# Recognition of a Gimesia zinc-finger protein by a helical minibinder

The target was a protein from Gimesia annotated as containing a transcription factor zinc-finger domain. Its site consisted mostly of loops, with cysteines, acidic groups and nonpolar side chains lying close together.

Target sequence: MFYYIEELCPICRTGLIGFRMCSDNKTIALLCDECGSVWLNFEEISVESALFPESPEYYVEQLQSSLALSTGAKWATKDEIDTAGFTNLIAGESDSISD

Starting binder, 69 residues: MSLDEFLSLFASHVSDPRALRRIEEVRRELREAGAPEDRRLFWRVLRRQMEAFPGYYRLAIFLYIEYMQ

In silico complex, binder last:
Amino acid sequence: MFYYIEELCPICRTGLIGFRMCSDNKTIALLCDECGSVWLNFEEISVESALFPESPEYYVEQLQSSLALSTGAKWATKDEIDTAGFTNLIAGESDSISD
Amino acid sequence: MSLDEFLSLFASHVSDPRALRRIEEVRRELREAGAPEDRRLFWRVLRRQMEAFPGYYRLAIFLYIEYMQ
């Protein structure tokens, strides 16, 4: 289960963009649940601003942190999103079929 | 462009025969699911099949942006 924002992924146009707690256990990034595209600026969700970290770790140099479950990353909890100040960006919740 | 045509386009940019077999498995899985043009299933299958070839997976993303949007 994960929380997602209102915008659909502009890359694949089918994925939900969820709140991902990175492996540092403090940074929240946006991650498409289908194609794996990543956004760091919550106000700019576009093809041009997307990052494409590589499997298997999904390491993002700008964050010096990883987004893969195997590295300790996970979908952020409601409390984590609230604490980070992003409550108003939550559009809904969904069950994740993949990482 | 259809996903079937896209997979052929993607394959034309790939020289590694192991990666080419994975691309054909994407095509096969979509057809076996009865969903050859289901874009949501396509991304899930593609990500799994190309897990060992992250460079080619990124190439597929860039080709998808260019040709499928």

Binding was never measured; every structure and effect described here was computed.

In the starting complex, binder helix 3 faced target C12, T14 and D33 to C35, while helix 4 reached target I11, V47, F52 and E54. Each design added one or two replacements to the baseline, the best binder up to that point.

## Helix 4 and the nonpolar patch

The first design, R58I, replaced an arginine that lay against target E54 and formed a salt bridge with it. What this did to predicted binding was to improve it greatly. Isoleucine gave up the salt bridge but packed against both target F52 and E54. Covering an aromatic ring was probably worth more than an exposed ion pair, which must compete with water. R58I entered the baseline.

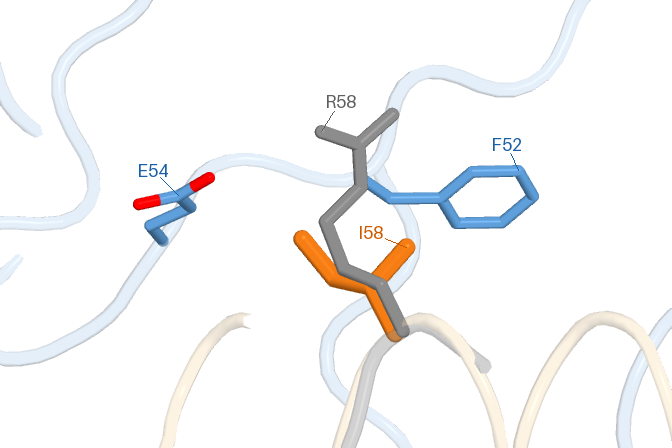
R58I beside target F52 and E54, with the old side chain gray, the new one orange and target residues blue. Here and below, any dashes link polar atoms that lie close in one sampled model; the text follows the consensus of the predictions, so the two can differ.

I65M changed an isoleucine resting on target I11 and V47. It produced much weaker predicted binding, and no reliable pose emerged. Flexible methionine may have fitted this patch less well than a rigid, branched side chain.

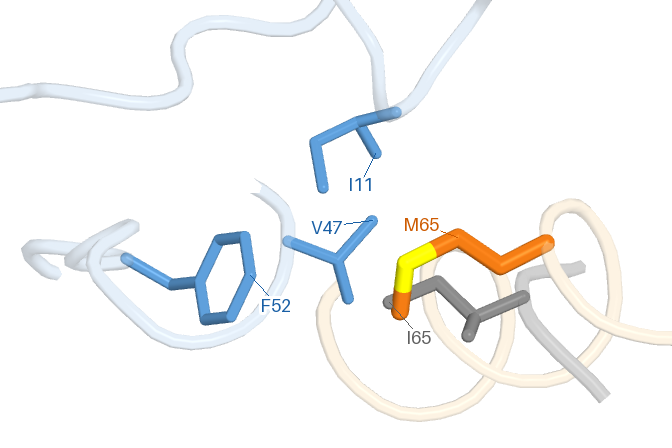
I65M with target I11, V47 and F52.

P54Q and I61M came together, at binder positions touching target E54 and F52, respectively. The pair seemed to hurt predicted binding. Glutamine kept its contact, methionine added target I11 and C35, and binder Y64 reached target C12. The extra contacts did not explain the decline, and neither replacement could be singled out.

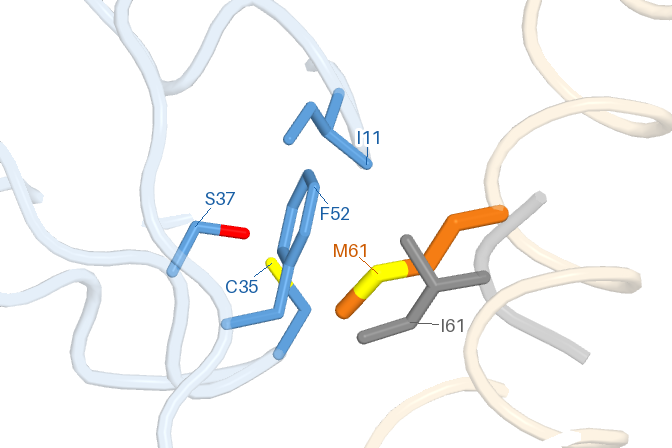
I61M with target I11, C35, S37 and F52.

I61W put tryptophan in place of the same isoleucine next to target F52. For this variant, the computed strength of binding shrank sharply. The binder found no convincing placement, perhaps because the large indole did not fit.

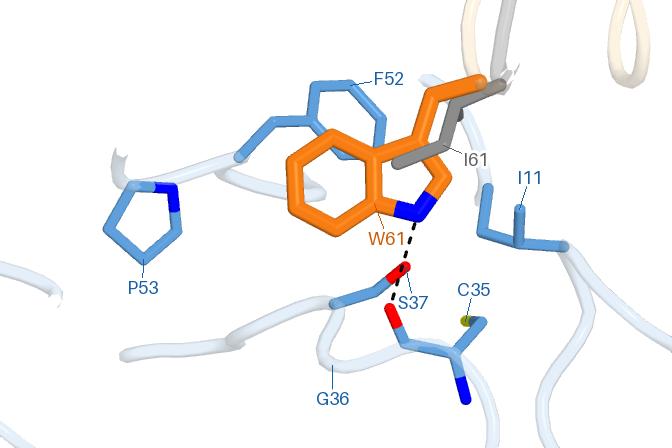
I61W with target I11, C35, G36, S37, F52 and P53.

## The charged contacts

R44V removed a salt bridge to target E34. Introducing it lowered the predicted affinity. Valine made no lasting contact, and binder R40 stopped packing against target T14. Arginine's reach and charge apparently both suited this acidic loop.

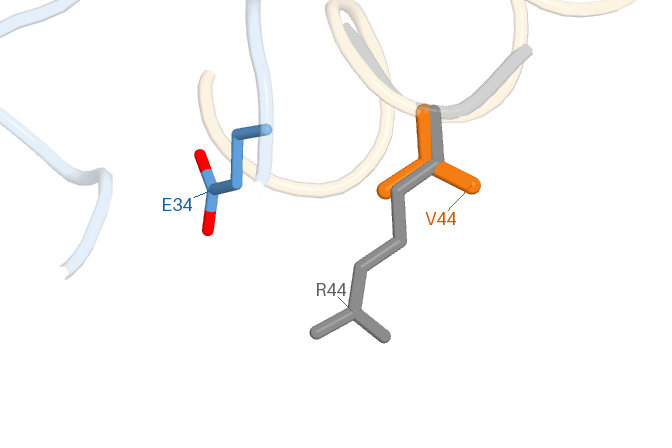
R44V with target E34.

The next design combined R40E and I61V. Binder R40 had hydrogen-bonded to the backbone of target T14 and paired with target E34, while binder I61 touched target F52. So edited, the binder was expected to bind far less strongly, and its pose was uncertain. Repulsion from target E34 was plausible, but the smaller valine could also have contributed.

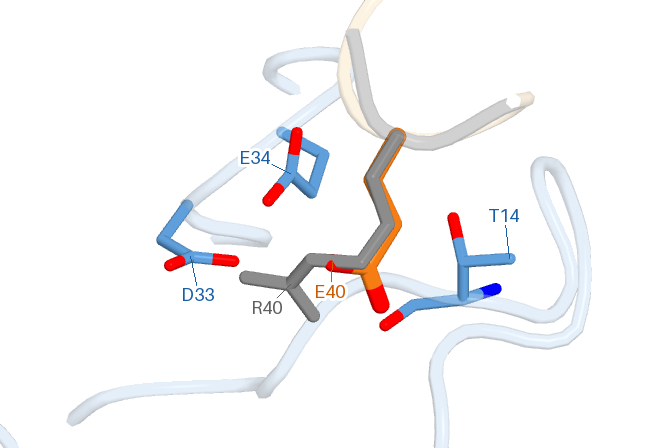
R40E, overlaid on the earlier pose, with target T14, D33 and E34.

G55R altered a helix 4 glycine with no consistent target contact. Its effect was to improve predicted binding. The arginine only grazed target E54, so the gain may have come from general attraction to the acidic surface or from a steadier helix, since glycine is a poor helix former. G55R joined the baseline.

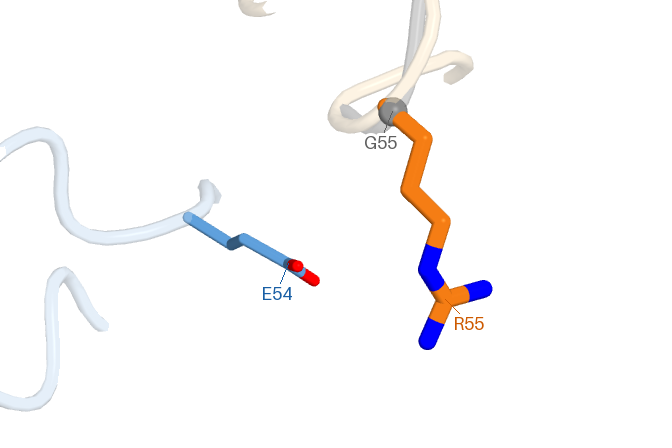
G55R with target E54.

R39S and R40Y replaced neighboring arginines: the first brushed target T14, and the second lay against target T14 and E34, forming a salt bridge with the latter. Together they produced much weaker predicted binding, with no dependable pose. Losing two positive charges near an acidic loop was a likely cause, though their shares were unknown.

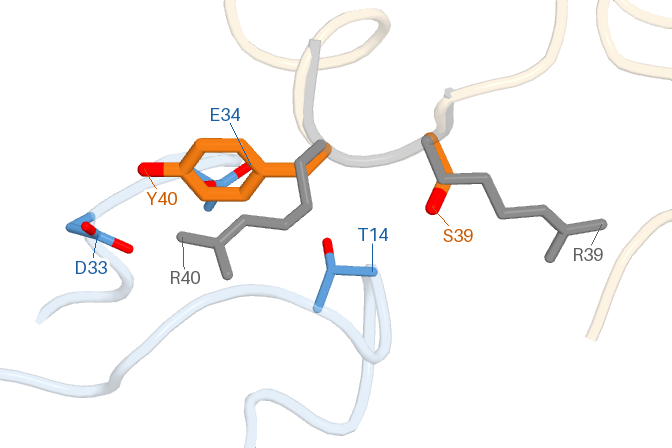
R40Y and R39S, overlaid on the earlier pose, with target T14, D33 and E34.

## The middle of the interface

R47H was paired with F62M. The binder's arginine had hydrogen-bonded to the backbone of target D33 and E34, and its phenylalanine had packed against target F52. The pair appeared to hurt predicted binding badly. Histidine kept the bond to target E34 and added one to target Y58, but lost target D33; methionine still touched target F52. Either the lost charge or the lost aromatic ring could have mattered.

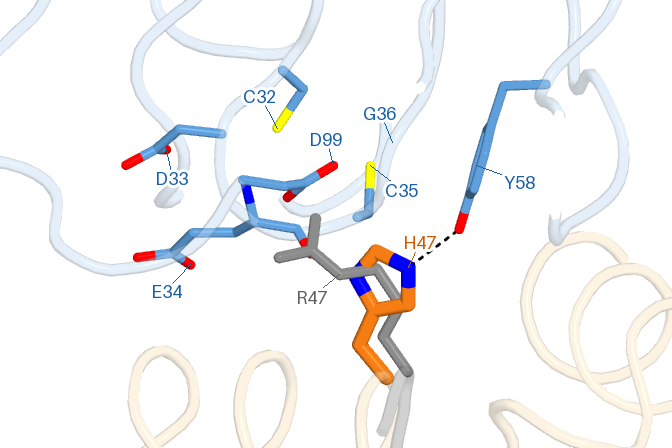
R47H with target C32 to G36, Y58 and D99.

R47L and I65Y changed the same backbone-binding arginine and the isoleucine on target I11 and V47. Predicted binding strength fell steeply, and no trustworthy complex formed. Leucine's side chain cannot donate hydrogen bonds, and tyrosine may have crowded the patch, but the two effects were not separated.

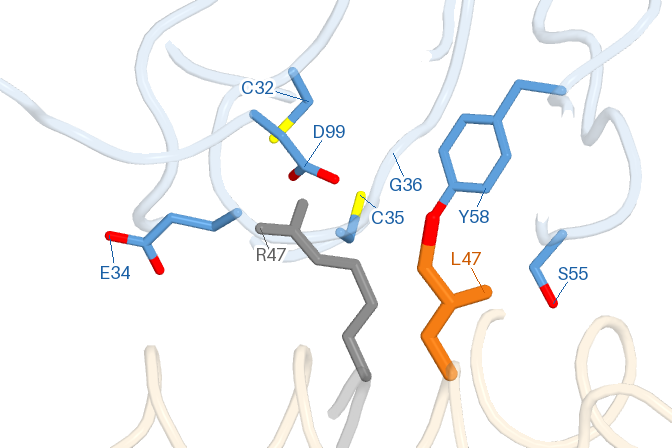
R47L with target C32, E34, C35, G36, S55, Y58 and D99.

R40G and Y57Q replaced the arginine on target T14 and E34 and a tyrosine hydrogen-bonded to the backbone of target C35. Introducing them greatly lowered the computed affinity. Glycine scarcely reached the old partners, and glutamine bonded to target S55 and Y58 instead. Binder R47 and E51 gained packing against target C35 and P56, respectively, which apparently could not offset the lost salt bridge and backbone bond.

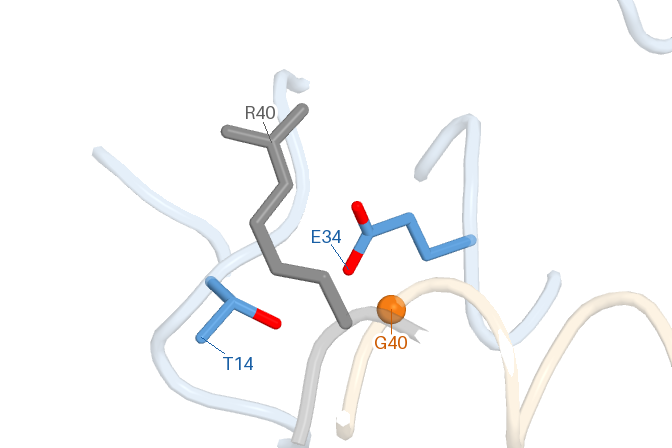
R40G with target T14 and E34.

I58R restored the original arginine where isoleucine covered target F52 and E54. This binder was predicted to bind far less strongly. The salt bridge to target E54 returned, but packing against target F52 disappeared, as did the bond from binder R47 to target D33. The reversal supported a preference for nonpolar contact here.

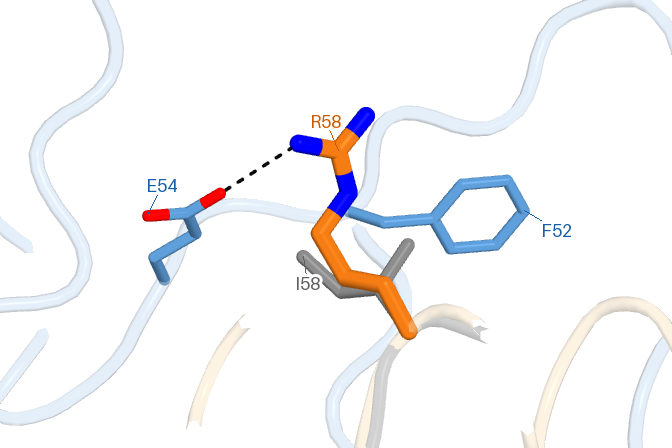
I58R with target F52 and E54.

## The rim of the interface

R39Q changed the arginine that lightly touched target T14. What it did to modelled binding was to reduce it. Glutamine held no persistent contact, and the missing charge may have lessened attraction to the acidic target.

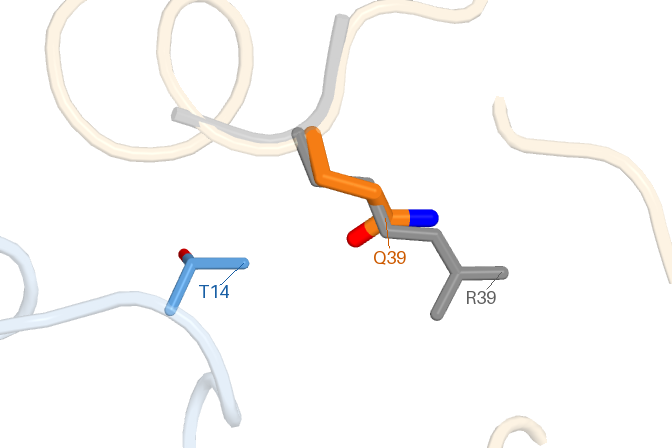
R39Q with target T14.

The following design combined R39Q with Q69L, replacing that same arginine and a terminal glutamine that just reached target R13. The combination produced tighter predicted binding. Leucine packed against target R13, and binder Q39 skimmed target C12 and T14. Elsewhere, binder I65 reached target F52, binder R47 exchanged its bond to target D33 for one to target Y58, and binder W43 left target E34. Since R39Q alone had been unfavorable, leucine probably supplied the gain, perhaps by covering the hydrocarbon stem of target R13. Both replacements entered the baseline.

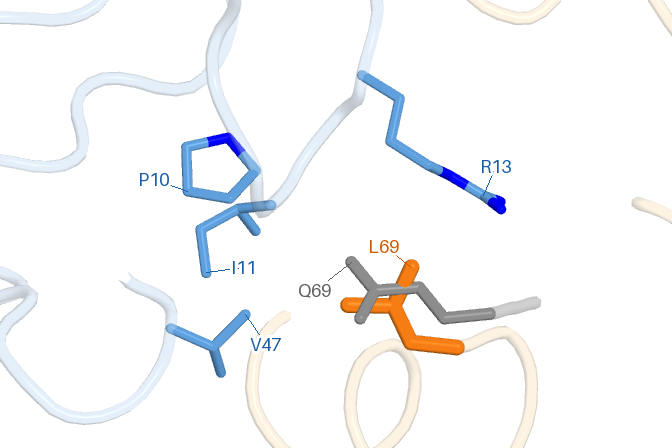
Q69L with target P10, I11, R13 and V47.

## The interface and its supporting scaffold

S8D, at a helix 1 position without steady target contact, accompanied I58R, at the position covering target F52 and E54. The pair seemed to damage predicted binding severely. Aspartate made no contact. Arginine touched both partners, adding a salt bridge and a backbone hydrogen bond, but the bonds from binder R47 to target Y58 and binder E51 to target S55 vanished. I58R had been costly alone and could have accounted for the decline.

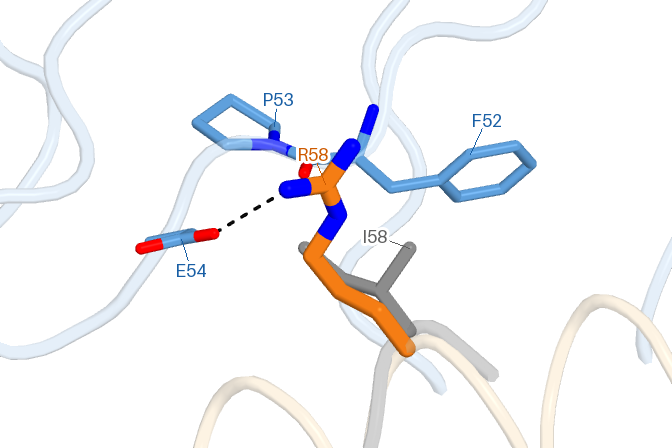
I58R with target F52, P53 and E54.

E51D and I61V shortened a loop residue whose backbone bonded to target S55 and the isoleucine beside target F52. Computed binding strength dropped markedly. Both contacts survived, although binder R47 lost its bond to target Y58. Looser packing by valine was one possibility, but I61V was never tested alone.

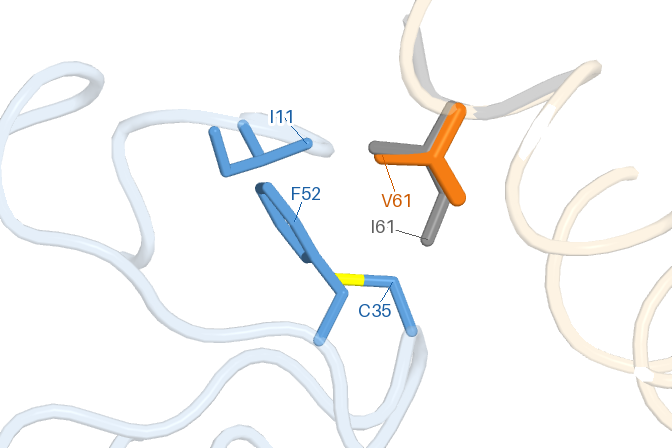
I61V with target I11, C35 and F52.

L3F changed a helix 1 leucine with no regular target contact, while I58R again replaced the isoleucine on target F52 and E54. Introducing them cut the predicted affinity sharply and left the pose unresolved. Given the earlier cost of I58R, little could be inferred about L3F.

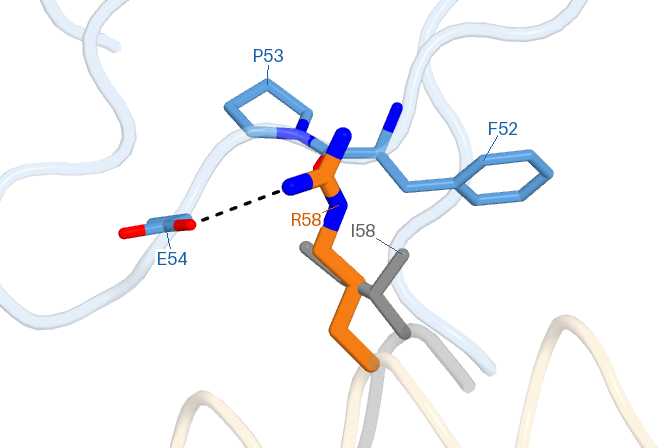
I58R with target F52, P53 and E54.

E29L replaced a helix 2 glutamate that lay away from the target. The resulting binder was expected to bind much less strongly and had no credible pose. Interface contacts offered no explanation; an effect on the binder's own fold was conceivable.

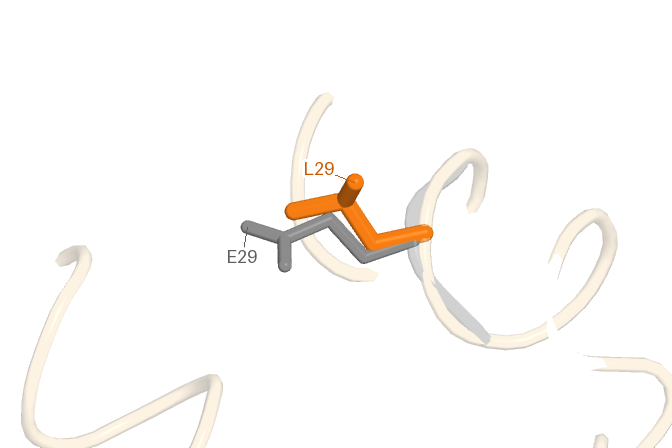
E29L, overlaid on the earlier pose, with no target residue near enough to draw.

P36G, at a loop proline without stable target contact, was combined with I58R, at the isoleucine against target F52 and E54. Their effect was to reduce predicted binding greatly. Glycine stayed clear of the target. Arginine paired with target E54 and bonded to the backbone of target F52 but no longer packed against that residue. Among other shifts, binder R47 traded target Y58 for D33, and binder E51 lost target S55. I58R was again the likely liability, with any cost of a looser loop unknown.

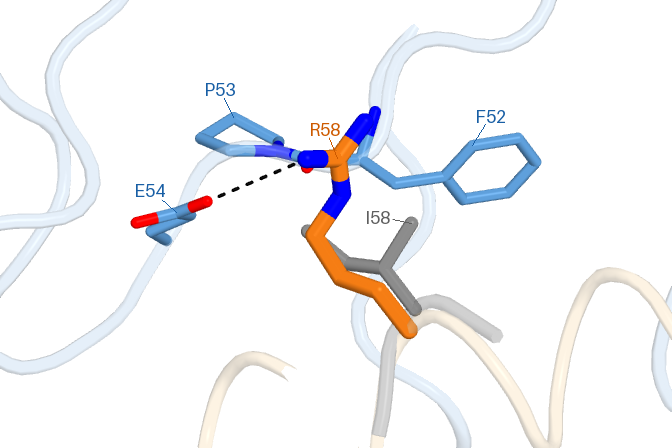
I58R with target F52, P53 and E54.

## The complete interface

The best design carried R39Q, G55R, R58I and Q69L. It was predicted to bind far better than the starting binder, with a confidently modelled interface in which binder R55 formed a salt bridge to target E54.

Final sequence: MSLDEFLSLFASHVSDPRALRRIEEVRRELREAGAPEDQRLFWRVLRRQMEAFPRYYILAIFLYIEYML

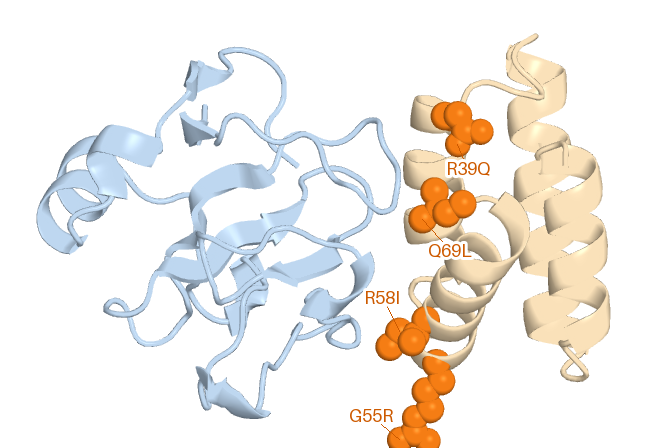
The final complex, with the target pale blue, the binder pale orange and side chains differing from the start as orange spheres.

The predictions favored a nonpolar face on helix 4. Binder I58, I61 and F62 packed against target F52, and binder I65 extended this cluster to target I11 and V47. Isoleucine was preferred to arginine at 58, tryptophan at 61 and methionine at 65. Leucine at binder position 69 appeared to suit the stem of target R13.

Around that cluster, the predictions favored positive charge: binder R40 and R44 for target E34, and binder R55 near target E54. Binder R47 and Y57 supplied hydrogen bonds to the backbone of target E34 and C35, while binder W43 covered target C12 and C35. Support for binder R40, R47, Y57 and F62 came only from paired replacements, and W43 was never varied.

The predictions argued against stripping arginines from helix 3, resizing the helix 4 isoleucines, or trading nonpolar packing on target F52 for a salt bridge. Even a position away from the site, binder E29, was not safely exchanged for leucine.